# A minibinder for an Ostreidae C-type lectin domain

The target is a C-type lectin domain-containing protein from Ostreidae.

Target sequence: MQKILFLSLVYICQALAVCPQGFIEHEGSCYHVIRIQATWAEGRMYCHAYGSKFVGIETQKENTFLVNYLKSIDKQTVKINSFHLDQFHSARFWIGGNDIAQTGTYIWEGTQLPLNAGYTNYYQGSPDNGGDDLEEHCMEMSDRYNYEWNDNECKSKFYPICEMSGEDAEIIG

Starting binder sequence: SMEEELAEYLARARAAGVTDPDSLAALTRIFRHIYENPQEDPGLLDNLIEVFRRSEEERRRRQ

In silico complex, binder last:
């Protein structure tokens, strides 16, 4: 009986494996939306400075969680600053999907694994280099695309989404 | 004050080898954000300098 209770307490502690301040926990991962509009490259560096990586969306369940979370942020009047009167109800968010190294071949920055090897949620017609716009190599999510994935110019300034897990820290360490 | 702390932080960043003006501007923006949103991580500001330093060094090697 005490061994069962002890295992239950250990399991509860592991389930409460704590995300750093500013990150929210969902199913063993920690997510943080940086409330500063940044280029994709800056966002990558901000995520790394938190000991995290750019978010990669590998499952429909993960995508549904993030979309719901982003919608909740979009409804909150989050003031970025009064100088840049951000239309937060139309906020745009950077995710780790990119084809910077090879146009047309999308990878998750954090894992370097192909997007197309797994779950995808592209906005209709994205990513598409069919026009003259061959400078869109970075993936974003926003209300204007139903939070489906759309490619955009990497130098645009959007809010980066970072991801971390306790297992990532162990694998790296 | 925040401005004095920022100036000291940027001086440390420059001394560590972060010289690109866009990088220093990015460090300024996130420093202000962290200062105004006190989620305490004593190592975060140093991590920022190191990540930006490595990025600048990597870009120089690719040229």
């Amino acid at each position: 009986m005490q061994k069962i209770l002890f295992l239950s307490l250990v399991y509860i502690c592991q389930a409460l494996a704590v995300c750093p301040q500013g990150f929210i926990e969902h199913e063993g991962s920690c997510y943080h939306v940086i409330r500063i509009q940044a280029t994709w490259a800056e966002g990558r560096m901000y995520c790394h400075a938190y000991g995290s990586k750019f978010v990669g969306i590998e499952t429909q369940k993960e995508n549904t969680f993030l979309v719901n979370y982003l919608k909740s942020i979009d409804k909150q009047t989050v003031k970025i600053n009064s100088f840049h009167l951000d239309q937060f109800h139309s906020a745009r968010f950077w995710i780790g999907g990119n084809d910077i190294a090879q146009t047309g071949t999308y990878i998750w920055e954090g894992t370097q694994l192909p997007l197309n090897a797994g779950y995808t949620n592209y906005y209709q017609g994205s990513p598409d280099n069919g026009g003259d716009d061959l400078e869109e190599h970075c993936m974003e999510m926003s209300d204007r695309y139903n939070y489906e994935w759309n490619d955009n110019e990497c130098k645009s300034k959007f809010y980066p989404i970072c991801e971390m897990s306790g297992e990532d820290a162990e694998i790296i360490g | 004050s925040m401005e004095e702390e920022l100036a000291e932080y940027l001086a440390r960043a420059r001394a560590a080898g972060v010289t690109d003006p866009d990088s220093l501007a990015a460090l300024t923006r996130i420093f202000r954000h962290i200062y105004e949103n006190p989620q305490e991580d004593p190592g975060l500001l140093d991590n920022l300098i190191e990540v930006f330093r490595r990025s600048e060094e990597e870009r120089r090697r690719r040229q």

All structures and binding effects described here are computed by a prediction model, not measured in a laboratory.

## Helix 2 and its neighbours

The first candidate combines R29H and N47W, and the prediction is that binding is sharply down. In the starting design, binder R29 in helix 2 forms a salt bridge with target E42, while binder N47 in helix 3 hydrogen-bonds to the backbone of target A49. Histidine is shorter than arginine and mostly uncharged, and tryptophan lacks asparagine's amide. The model cannot place this candidate reliably, and either substitution could be responsible. The starting design remains the current lead.

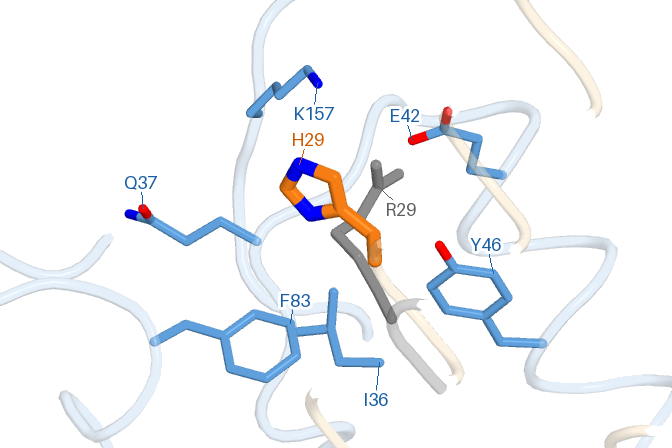
R29H near target E42, Y46 and K157, with the old side chain in gray, the new one in orange and target residues in blue. These views use one predicted model apiece and draw its polar contacts as dashes; only those that persist from model to model count as bonds in the text.

With R29W and I30M, modelled binding moves far downward from the current lead. Tryptophan offers target E42 no opposite charge, and flexible methionine replaces a branched side chain that rests against target I36 and Y46. No dependable complex emerges, so the two effects cannot be separated.

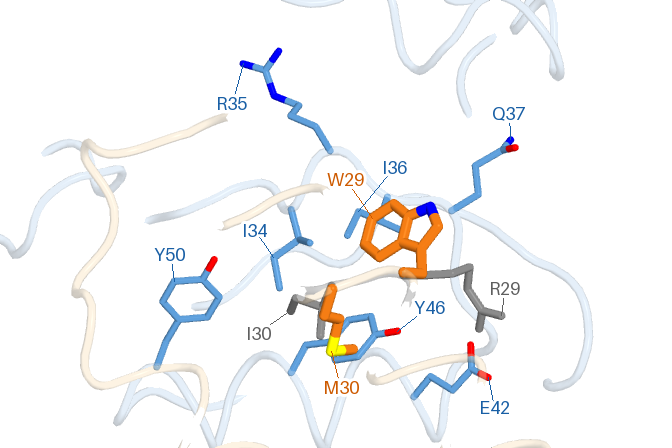
R29W and I30M, laid onto the earlier pose, near target I36, E42 and Y46.

I30W with H33E is a large predicted loss for binding. Binder H33, also in helix 2, lies against target R35 and I36. Glutamate might seem a natural partner for that arginine, but it removes a flat ring while tryptophan adds considerable bulk nearby. The candidate has no trustworthy placement, so crowding and lost packing remain only possibilities.

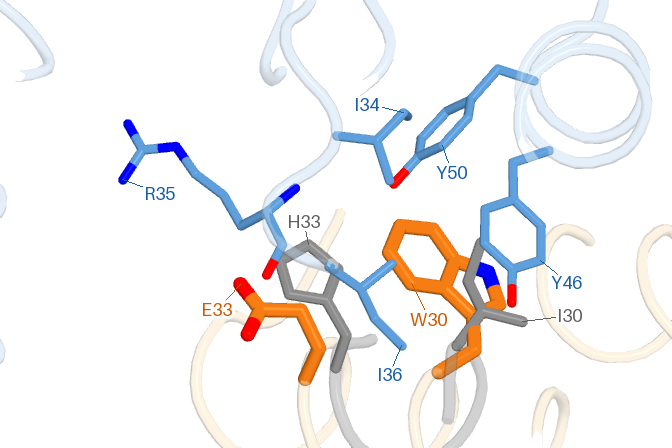
I30W and H33E near target R35, I36 and Y46.

The computed change in binding for R29K with F52M is a large decrease. Lysine keeps the positive charge, though it lacks arginine's reach and broad hydrogen-bonding group. Methionine replaces a helix 3 ring that contacts target M45 and Y46. Both substitutions look conservative, yet together they leave the binder's position unresolved.

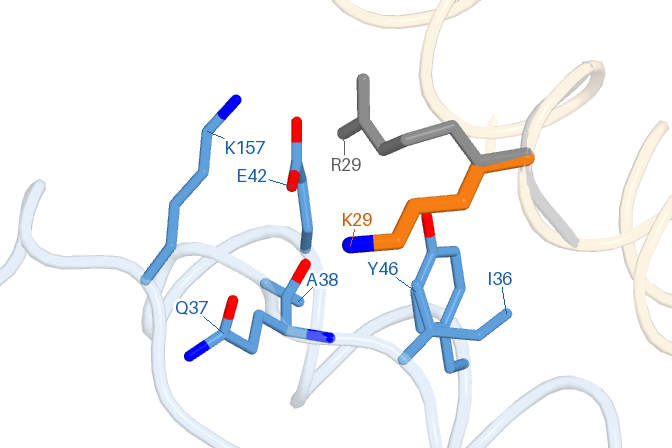
R29K, laid onto the earlier pose, near target E42, Y46 and K157.

For H33W with F52M, the model calls binding steeply down. A larger ring must fit beside target R35 and I36, and the ring next to target M45 is again removed. This candidate keeps binder R29 and still has no reliable pose, so that arginine alone is evidently insufficient.

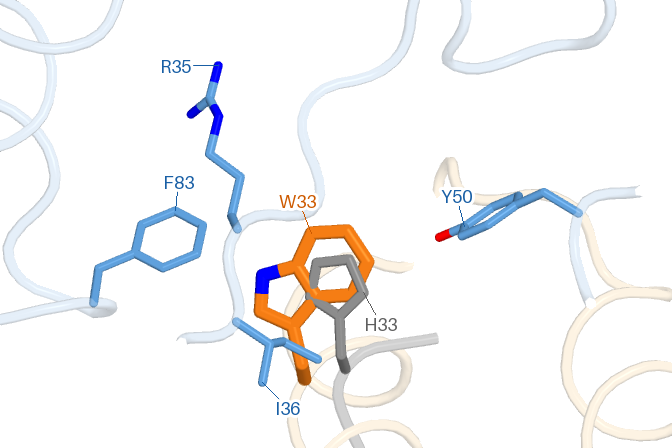
H33W near target R35, I36 and Y50.

After R29Y and F52I, predicted binding falls far below the current lead. Tyrosine cannot form the salt bridge to target E42, and isoleucine offers target M45 and Y46 less surface than phenylalanine. The placement is again uncertain. None of the substitutions so far is carried forward.

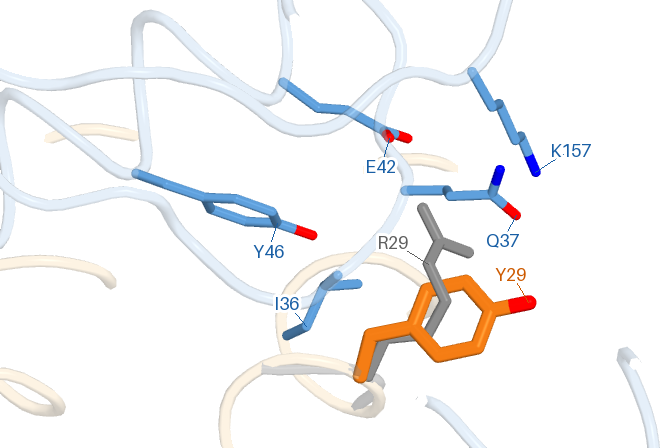
R29Y, laid onto the earlier pose, near target I36, E42 and Y46.

## The loop and helix 3

Q39L with F52I is a plain loss for predicted binding. Binder Q39, in the loop before helix 3, originally only grazes target Q21. The pose now shifts, and L39 rests on target R35 with a backbone hydrogen bond. Binder E40 and D41 also gain hydrogen bonds, to target H32 and Y50 respectively.

However, binder I52 keeps target M45 but loses Y46, and binder A26 loses both its contact with target E42 and its backbone hydrogen bond to target Y46. The new loop contacts apparently do not compensate for those lost along the target's helix, and the current lead stands.

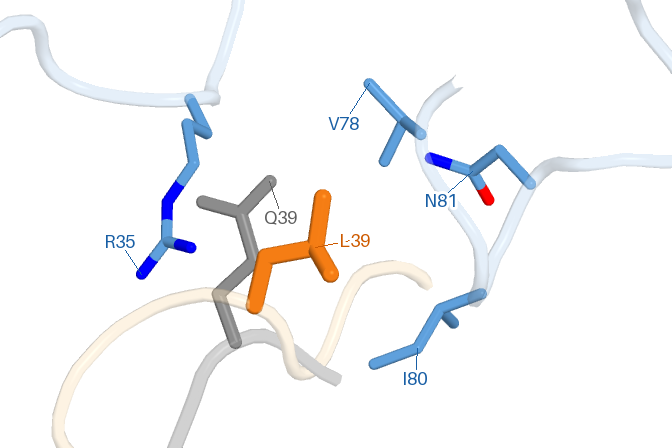
Q39L near target R35, V78 and I80, with the old binder laid onto the new pose.

The modelled change in binding for Q39W with L44K is essentially none. Binder W39 makes a backbone hydrogen bond to target Q21, an interaction that does not specifically require tryptophan. In helix 3, binder L44 touches target A49 and Y50, whereas lysine retains only Y50, probably through its hydrocarbon stem. These positions appear tolerant, but the substitutions are not kept.

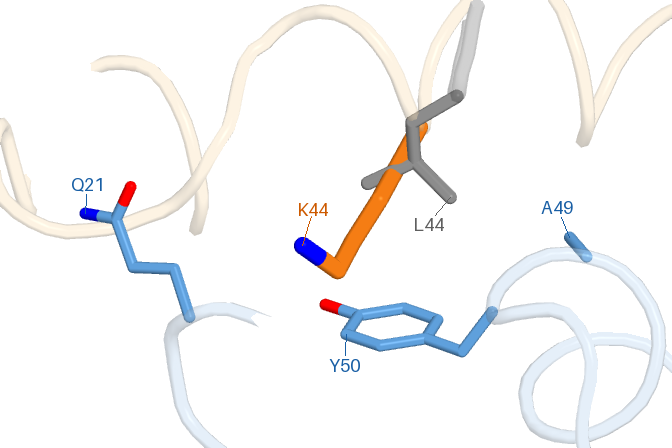
L44K near target Q21, A49 and Y50.

For Q39E with V51A, the prediction is that binding is up. Binder E39 brushes target Q21 just as glutamine does. Binder V51 in helix 3 contacts target M45, H48 and A49, while the smaller alanine reaches only M45. Binder A26 also loses its hydrogen bond to target Y46, and binder F52 loses contact with that same tyrosine.

These contacts do not explain the gain. Reduced bulk or alanine's preference for helices may help, but so may the new loop charge. This candidate becomes the current lead.

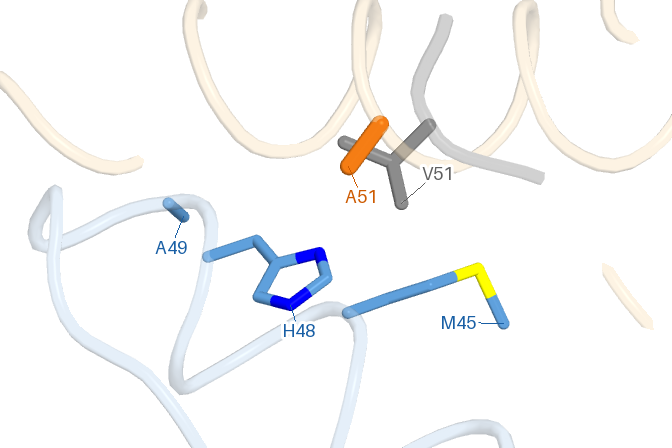
V51A near target M45, H48 and A49.

With E39Q and F52M, computed binding drops far below the new lead. Binder F52 lies against target E42 and M45 in that lead, but the candidate cannot be positioned with confidence. Because E39Q merely restores a starting residue at the edge of the interface, loss of the phenylalanine ring is the likelier cause. Neither substitution is retained.

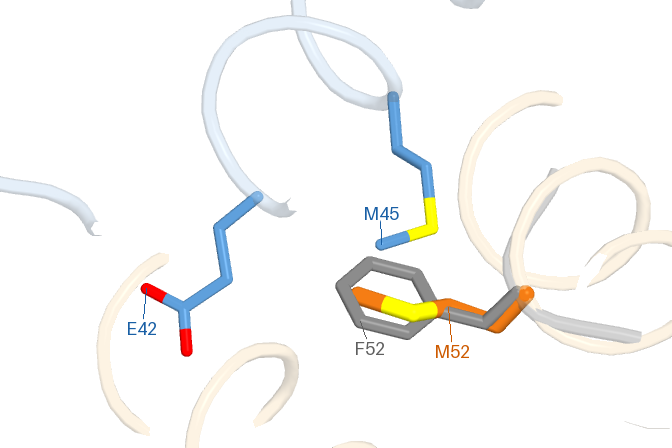
F52M, laid onto the earlier pose, near target E42 and M45.

P42R with L48A is a large predicted gain for binding. Binder position 42, in helix 3, makes no persistent target contact as either proline or arginine. Binder L48 presses against target Y46 and A49, whereas alanine only skims A49. The pose shifts: binder A26 settles against target Y46 and recovers its backbone hydrogen bond, binder R29 reaches target I36, and binder L44 leaves target A49.

One interpretation is that removing leucine's bulk lets helix 2 seat better. Replacing proline could also alter the start of helix 3, so neither substitution can take sole credit. Both enter the current lead.

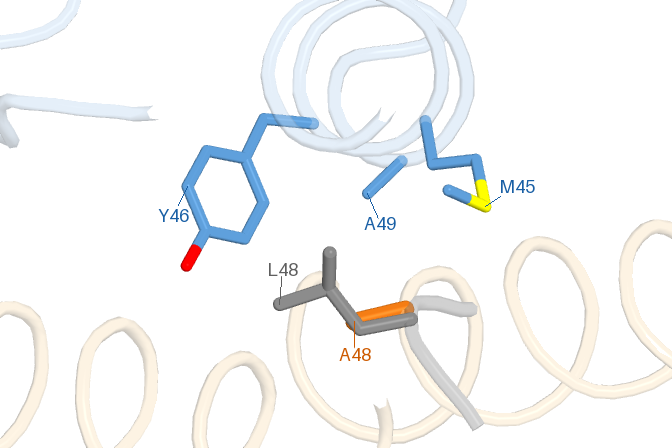
L48A near target M45, Y46 and A49.

## Contacts along the target's helix

The predicted change in binding for A26T with A51V is a large decrease. Binder A26 in helix 2 sits against target E42 and Y46, close enough for a backbone hydrogen bond to the tyrosine, and binder A51 touches target M45. Both replacements are larger, branch next to the backbone and favor helices less than alanine. Crowding is plausible, although valine is accommodated in the starting design and no reliable pose is available here. The alanines stay.

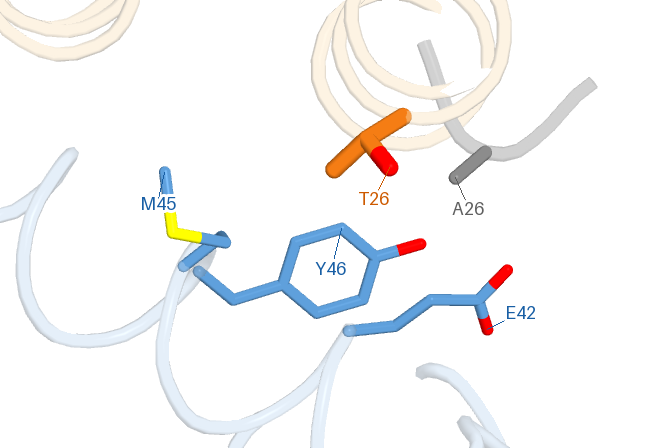
A26T near target E42, M45 and Y46.

For I30F with S55N, the model calls binding up. Binder F30 keeps isoleucine's contacts with target I36 and Y46 and extends to A49 and Y50, a largely hydrophobic patch well suited to an aromatic ring. In helix 3, binder N55 preserves serine's contact with target M45, and its longer polar side chain adds a hydrogen bond to target R44. Binder R29 loses its contact with target I36.

Either substitution may contribute, and both join the current lead. The earlier candidate with tryptophan at position 30 has a different background and also carries H33E, so it does not establish a size limit.

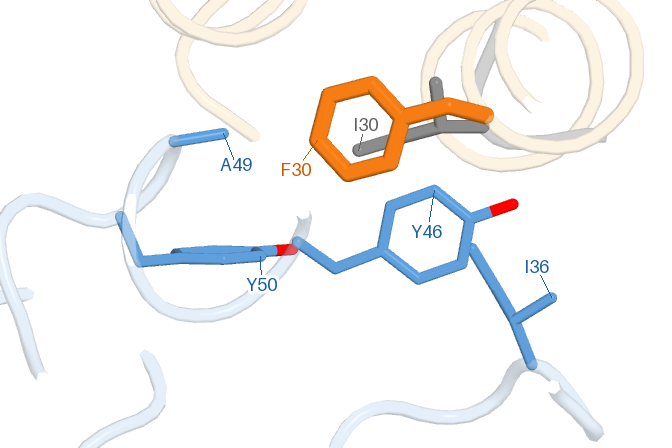
I30F near target I36, Y46, A49 and Y50.

## The surface around target Y50

After F30E and E40N, modelled binding moves far downward. Glutamate puts a charge where binder F30 covers the hydrophobic patch, which is likely to be costly. In the loop, binder E40 rests against target Y50 and hydrogen-bonds to it, and the shorter, neutral asparagine may not preserve this. With no credible complex to inspect, both explanations remain inferences, and the lead is unchanged.

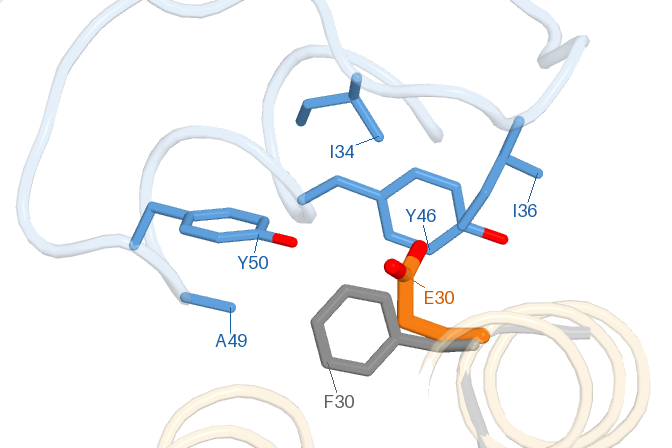
F30E, laid onto the earlier pose, near target I36, Y46 and Y50.

F30R with A51L is a large loss for computed binding. Arginine brings the opposite charge to the same patch, and leucine adds bulk where binder A51 meets target M45. The model again finds no dependable placement. The result is consistent with an uncharged position 30 and a small position 51, without isolating either preference. The candidate is set aside.

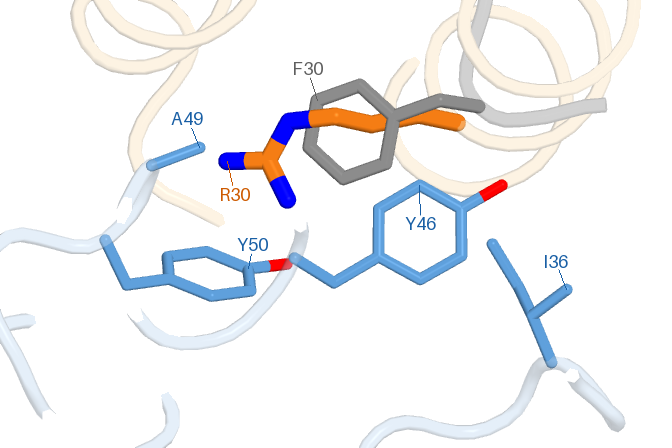
F30R near target I36, Y46, A49 and Y50.

The predicted change in binding for E39L with L44R is negligible. Binder L39, like glutamate, only grazes target Q21. Binder L44 contacts target Y50, and arginine keeps that contact, adds target A49 and hydrogen-bonds to the backbone of target Q21. Binder H33 gains a hydrogen bond to target Y50, but binder F30 loses target I36. The gains and the loss may offset one another, and the current lead is retained.

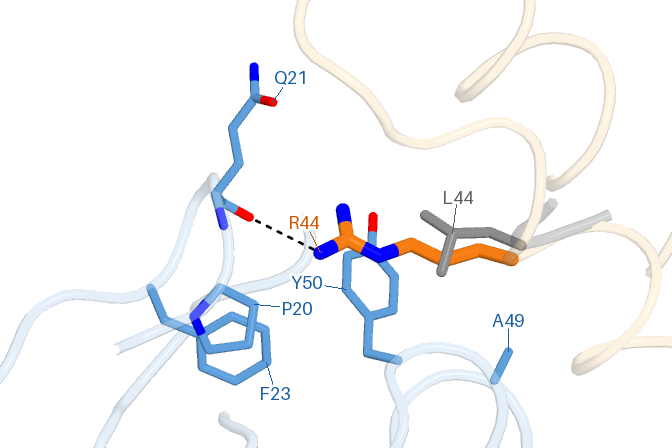
L44R near target Q21, A49 and Y50.

## The complete interface

The best design overall carries I30F, Q39E, P42R, L48A, V51A and S55N. Its predicted binding is far better than that of the starting design, and its interface is modelled with confidence.

Final binder sequence: SMEEELAEYLARARAAGVTDPDSLAALTRFFRHIYENPEEDRGLLDNAIEAFRRNEEERRRRQ

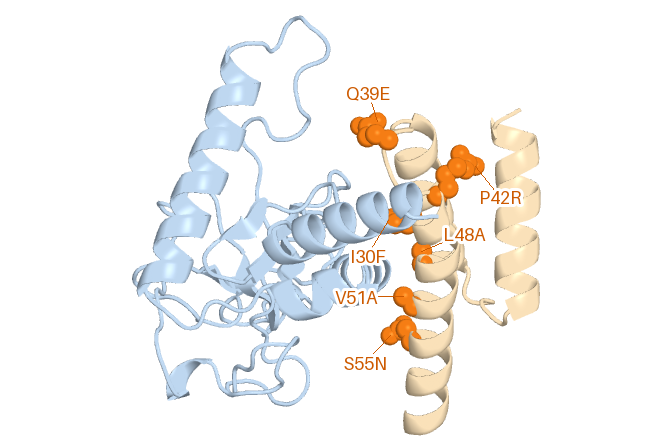
The final complex, with the target in pale blue, the binder in pale orange and side chains that differ from the start as orange spheres.

## What this target wants from a binder

The predictions favor a binder that covers the target's helix at M45, Y46, A49 and Y50, together with nearby I36. Phenylalanine suits binder position 30, where it spans I36, Y46, A49 and Y50 of the target, and position 52, where it meets target M45 and Y46. Alanine is favored at binder positions 26, 48 and 51, plausibly because small side chains let the helices sit well against this surface.

Polar residues complete the modelled interface. Binder R29 pairs with target E42 despite the like charge of nearby target K157. Binder N47 hydrogen-bonds to the backbone of target A49, binder E40 to target Y50, and binder N55 to target R44, while binder H33 rests against target R35 and I36. Binder positions 39 and 44 appear more permissive, and binder R42 accompanies the largest predicted gain without steadily touching the target.

The predictions argue against replacing binder R29 or F52, putting a charge at position 30, or enlarging positions 26 and 51. Since every candidate carries paired substitutions, these preferences are inferred from combinations. They favor a good overall fit against the target's helix over simply adding contacts at its edge.